# Reading a minibinder interface, one mutation at a time

The target is a HEPN domain-containing protein.

Target sequence: MTTDEKKKDLALYRLQQAKETLDEAEFLLKGKKSPRAVINRAYYAMFYALLALLIFEPYSSSKHSGVLSYFNQKFIKNGLLPKRLGESINTAFELRQRGDYREYVEITYEQVEPFIKKTQEFIEEVRNYLQGQLLI

Starting binder sequence: MSEFVDKLLDTVSPYIDDDLPAEELFKKLDKLIKKAEKKAKPSDKKVLKEVKKIVAKYKKESKKVPKAGLMAFYLDLWWALFDVYDALQ

Every structure and every shift in binding described here comes from computation, not from experiment.

## The helices facing the target's Ser65 and Lys77

What does Asp17Ala do in the binder's first helix?

Prediction: The mutation is predicted to strengthen binding greatly. Asp17 hydrogen-bonds with the target's Lys63, Ser65 and Gly66, while alanine makes only a backbone hydrogen bond to that serine. A small, uncharged residue may fit better here, since polar contacts do not always repay the cost of stripping water from a charge. This design becomes the current lead.

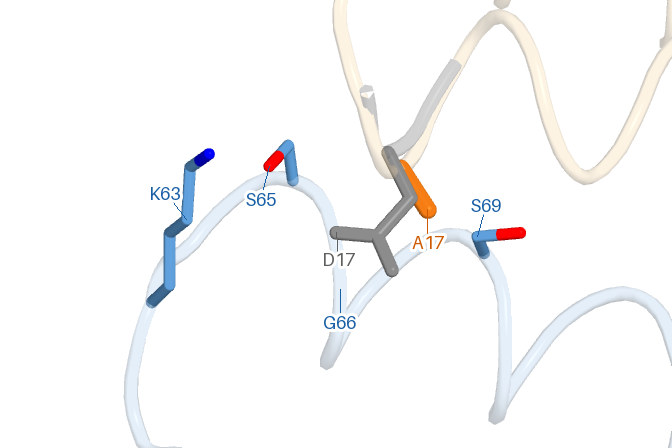
Asp17Ala beside the target's Lys63, Ser65, Gly66 and Ser69, with the old side chain gray, the new one orange and target residues blue. Throughout, dashed lines are the polar contacts of just the one model drawn; only those that persist from model to model count as bonds in the text.

How does Met71Tyr fare in the binder's fourth helix?

Prediction: It underperforms badly in silico. Both side chains rest against the target's Ser65 and Phe93, so the contacts do not explain the loss. Perhaps the rigid ring is too bulky. Met71 stays.

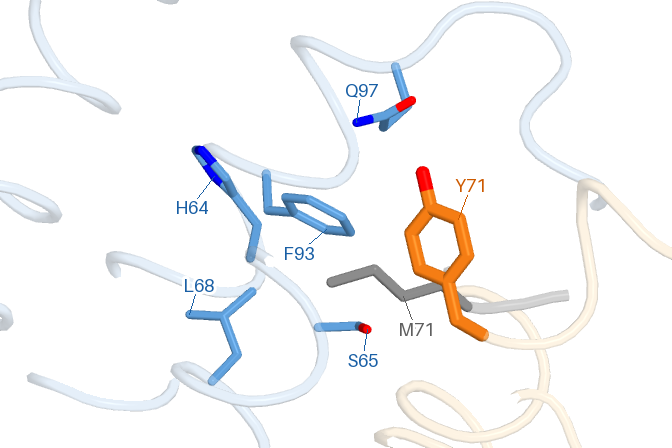
Met71Tyr with the target's His64, Ser65, Leu68, Phe93 and Gln97.

What follows from Asp10Lys, back in the first helix?

Prediction: Binding is predicted to weaken sharply. Asp10 forms a hydrogen bond with the target's Gln73 and a salt bridge with its Lys77. The mutant cannot be placed reliably on the target, plausibly because an attraction has become a repulsion. Asp10 is kept.

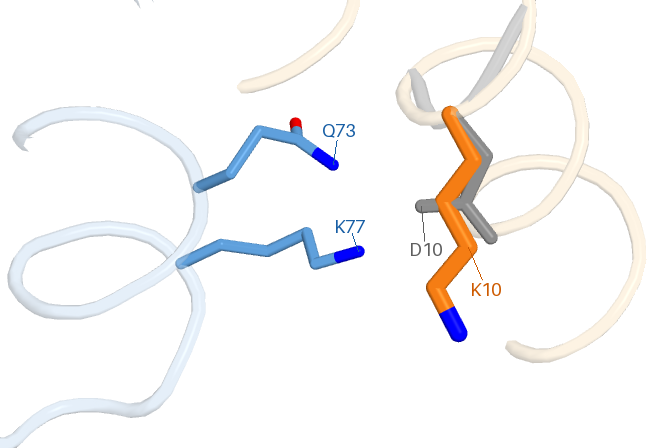
Asp10Lys overlaid on the earlier design's pose, with the target's Gln73 and Lys77.

And Trp78Lys, in the fourth helix?

Prediction: This is predicted to be very harmful. Trp78 lies against the target's Asn72, Gln73 and Lys77 and hydrogen-bonds to the glutamine. With lysine, no dependable binding arrangement emerges. Trading a broad ring for a positive charge beside the target's Lys77 probably accounts for it, and tryptophan remains.

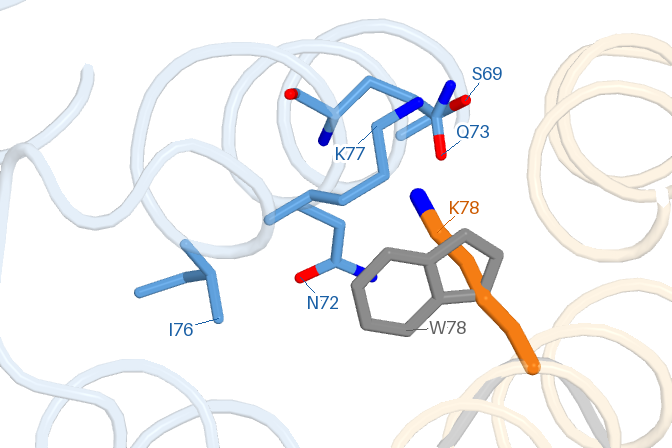
Trp78Lys overlaid on the earlier design's pose, with the target's Ser69, Asn72, Gln73, Ile76 and Lys77.

## The end of the binder's first helix

Does Asp19Leu, in the adjoining loop, change anything?

Prediction: It outperforms the current lead by a wide margin in silico and replaces it. Asp19 has no lasting contact with the target, and leucine only grazes the target's Ser65, too little to explain the gain. A nonpolar residue may suit the loop itself.

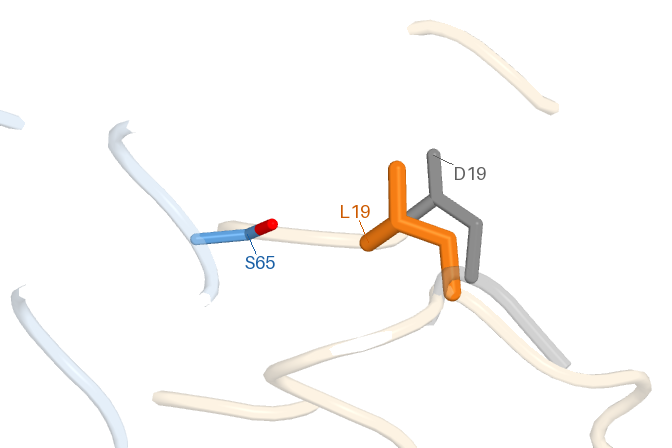
Asp19Leu near the target's Ser65.

With Leu19 in the binder, what does Ala17Asp do?

Prediction: The reversal is predicted to weaken binding. Aspartate adds a salt bridge and backbone hydrogen bond to the target's Lys63 and touches its Gly66. Elsewhere, the binder's Asp76 pairs with the target's Arg102. More contacts need not mean a better design, and the cost of burying a charge may again outweigh them. Ala17 stays.

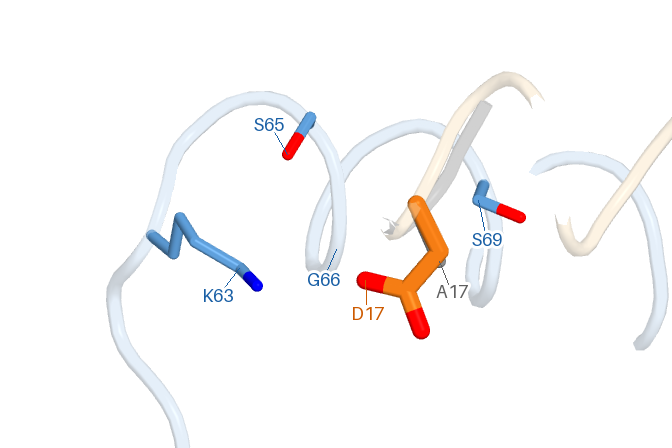
Ala17Asp with the target's Lys63, Ser65, Gly66 and Ser69.

## Around the target's Tyr101, and the binder's loops

What comes of reversing a fourth-helix charge with Asp76Arg?

Prediction: The swap is predicted to be helpful. Asp76 just brushes the target's Asn90, whereas arginine lies along the target's Glu94, forms a salt bridge with it and hydrogen-bonds to the target's Tyr101. Its length and positive charge both seem to suit this patch. Arg76 joins Ala17 and Leu19 in the current lead.

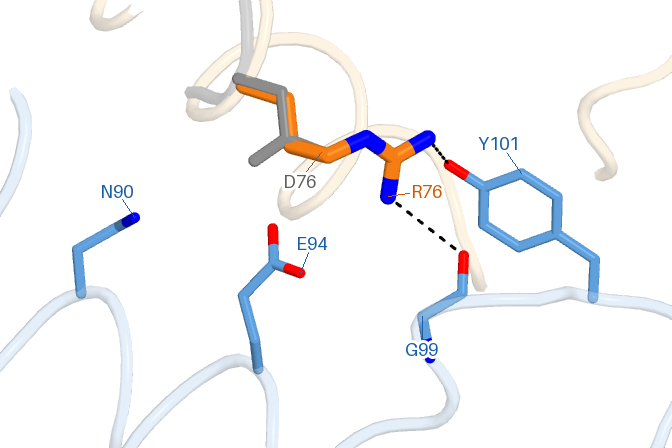
Asp76Arg with the target's Asn90, Glu94, Gly99 and Tyr101.

How does the loop mutation Pro66Glu compare?

Prediction: It is predicted to be harmless, but no improvement. Proline sits against the target's Tyr101, and glutamate finds no regular partner, suggesting that this contact contributes little. The current lead is unchanged.

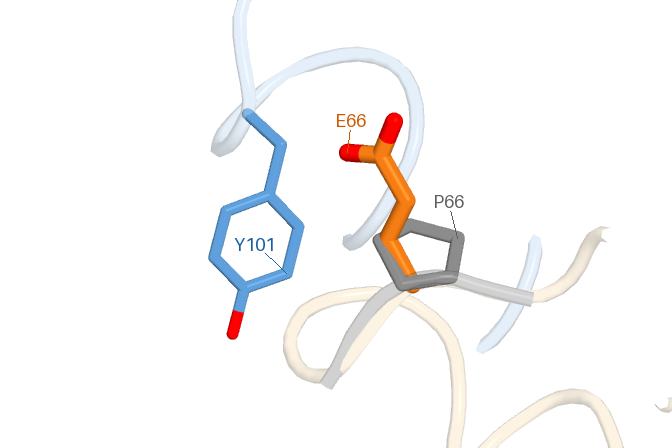
Pro66Glu beside the target's Tyr101.

What about Leu19His?

Prediction: This design underperforms in silico. Either residue only skims the target's Ser65, but the binder's Leu75 now loses contact with the target's Leu68. The more polar histidine may alter how the binder sits. Leu19 is retained.

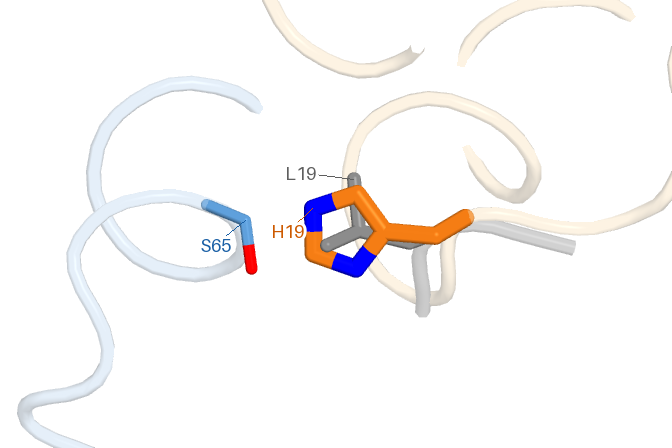
Leu19His near the target's Ser65.

## The nonpolar face of the binder's fourth helix

What is the effect of Phe82Val?

Prediction: It is predicted to weaken binding substantially. Phenylalanine spans the target's Ile76, Lys77 and Lys83, of which valine reaches only Lys77. The binder's Leu75 also parts from the target's Leu68, and new contacts from the binder's Trp78 and Asp86 do not compensate. Valine appears too short, and Phe82 stays.

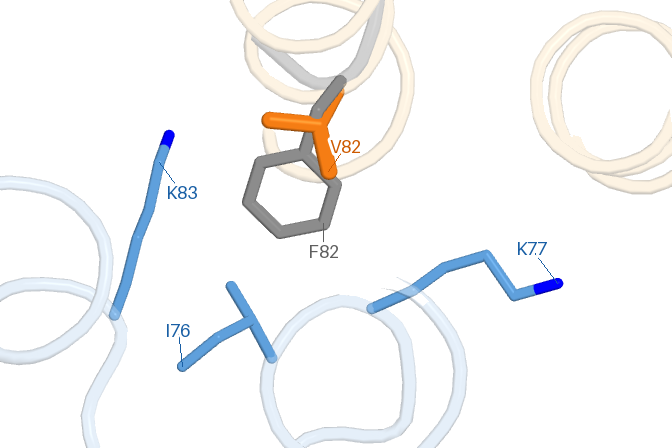
Phe82Val with the target's Ile76, Lys77 and Lys83.

How does an exchange of aromatic rings, Trp78Tyr, turn out?

Prediction: The exchange is predicted to be harmful. Tyrosine still touches the target's Asn72 and hydrogen-bonds to its Gln73, but leans on that glutamine instead of the target's Lys77. Given the lysine result too, the larger ring of tryptophan seems the best fit, and it is kept.

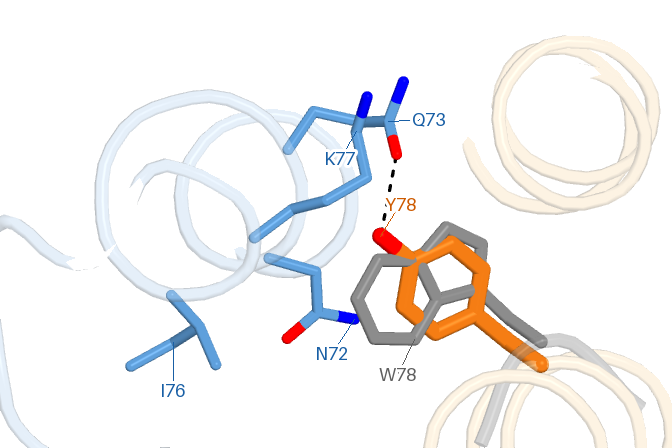
Trp78Tyr with the target's Asn72, Gln73, Ile76 and Lys77.

One turn along the helix, what does Leu75His do?

Prediction: In silico, it underperforms severely. Leucine contacts both Leu68 and Phe93 on the target, while histidine loses the phenylalanine. A polar ring is probably a poor match for this greasy surface. Leu75 remains.

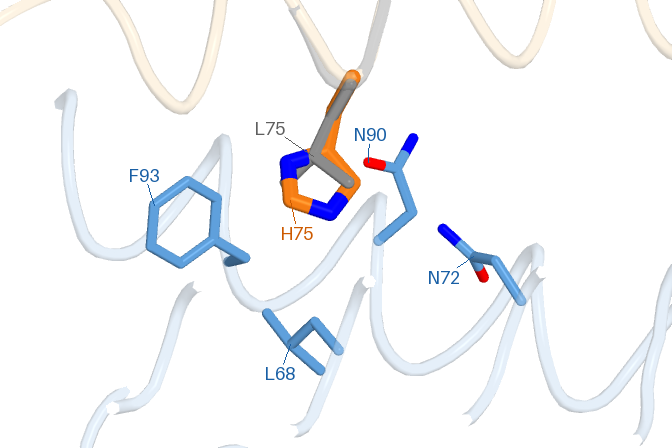
Leu75His with the target's Leu68, Asn72, Asn90 and Phe93.

## Near the target's Arg102 and Ser65

Does Lys64Ala, in the binder's third helix, matter?

Prediction: Binding is predicted to stay about the same. Neither residue engages the target consistently, which may be why shortening the side chain has so little effect. The mutation is not carried forward.

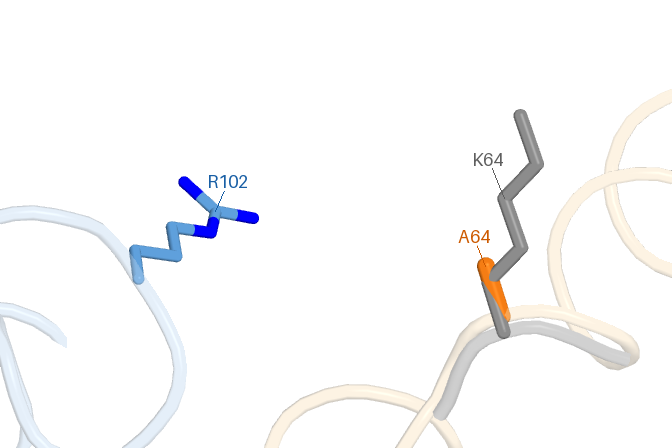
Lys64Ala with the target's Arg102.

What happens with Met71Thr?

Prediction: The mutation is predicted to be harmless. Threonine keeps methionine's contacts with the target's Ser65 and Phe93 but gives up its His64 and Leu68, while the binder's Ile16 gains a backbone hydrogen bond to the same serine. The position seems to accept a smaller residue more readily than a bulky ring. With no gain, Met71 stays.

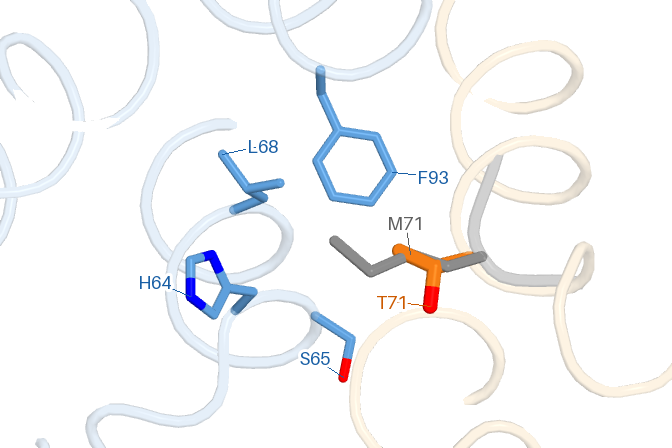
Met71Thr with the target's His64, Ser65, Leu68 and Phe93.

How does Ala17Ile compare with the current lead?

Prediction: It is predicted to weaken binding. Isoleucine preserves the backbone hydrogen bond to the target's Ser65 and adds contact with its Gly66 and Ser69. Since both a charged and a nonpolar residue trail alanine, small size is probably what counts here. Ala17 is kept.

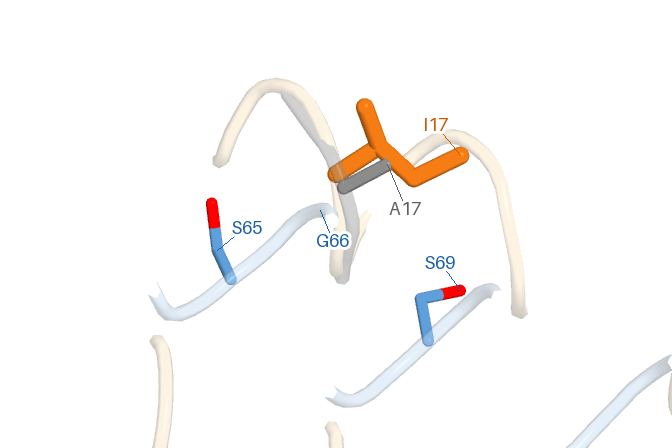
Ala17Ile with the target's Ser65, Gly66 and Ser69.

## Opposite the target's Tyr101 loop

What does Gly69Asp bring to the binder's fourth helix?

Prediction: The design runs level with the current lead in silico. Glycine scarcely meets the target's Tyr101, while aspartate rests against it and hydrogen-bonds to its backbone. The new bond may only offset the water that aspartate gives up. Gly69 remains.

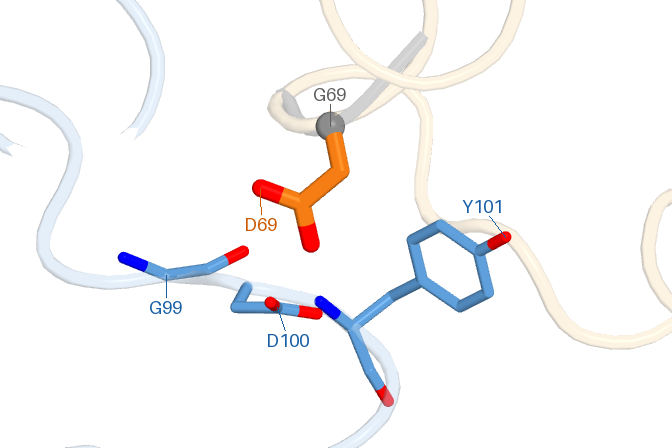
Gly69Asp with the target's Gly99, Asp100 and Tyr101.

And Phe73Met, in the same helix?

Prediction: It is predicted to be neither helpful nor harmful. Neither side chain holds a contact with the target, so the position likely lies outside the binding surface. The current lead stands.

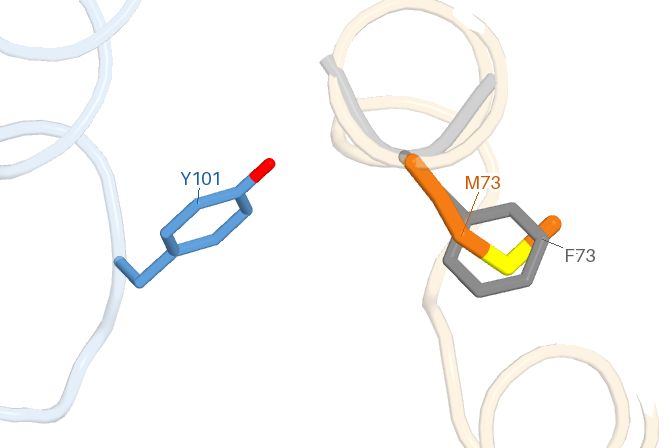
Phe73Met with the target's Tyr101.

What does the charge reversal Lys64Asp do?

Prediction: Predicted binding is essentially unchanged. Like lysine and alanine, aspartate has no persistent partner on the target, suggesting that charge matters little here. Lys64 stays.

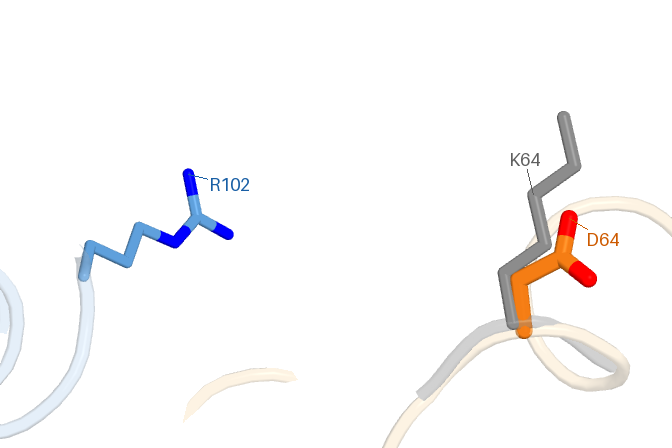
Lys64Asp with the target's Arg102.

## The whole interface

The best design of the series is Asp17Ala/Asp19Leu/Asp76Arg. It far outperforms the starting binder in silico, and its interface is modelled with confidence.

Final binder sequence: MSEFVDKLLDTVSPYIADLLPAEELFKKLDKLIKKAEKKAKPSDKKVLKEVKKIVAKYKKESKKVPKAGLMAFYLRLWWALFDVYDALQ

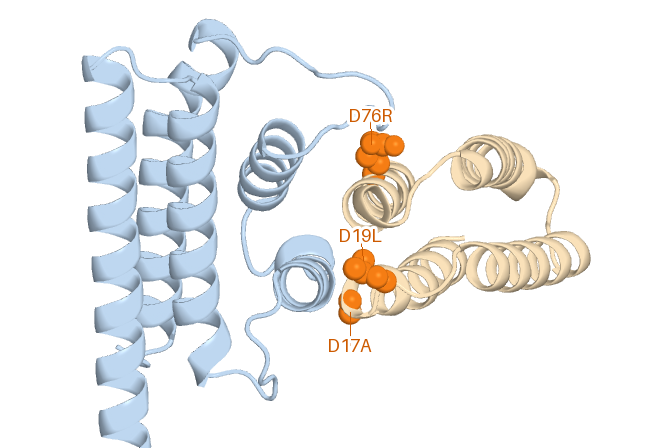
The final complex, with the target pale blue, the binder pale orange and the side chains that differ from the start as orange spheres.

For this target, the predictions favor a nonpolar face on the binder's fourth helix: leucine at 75 against the target's Leu68 and Phe93, tryptophan at 78 across its Asn72 and Lys77, and phenylalanine at 82 over its Ile76, Lys77 and Lys83. The binder's Trp79 also makes broad contact, although no mutation tests it.

Around that face, they favor complementary charges, with the binder's Asp10 meeting the target's Lys77 and the binder's Arg76 reaching the target's Glu94. The untested Asp6, Asp83 and Asp86 of the binder also pair with target lysines. Near the target's Ser65, the preference is for a small residue at binder position 17 and a nonpolar one at 19.

Binder positions 64, 66, 69 and 73 tolerate the mutations tried, and 71 accepts methionine or threonine. The predictions argue against a positive charge at 10, larger side chains at 17, a bulky ring at 71, polar residues at 19 or 75, and shrinking the aromatics at 78 and 82.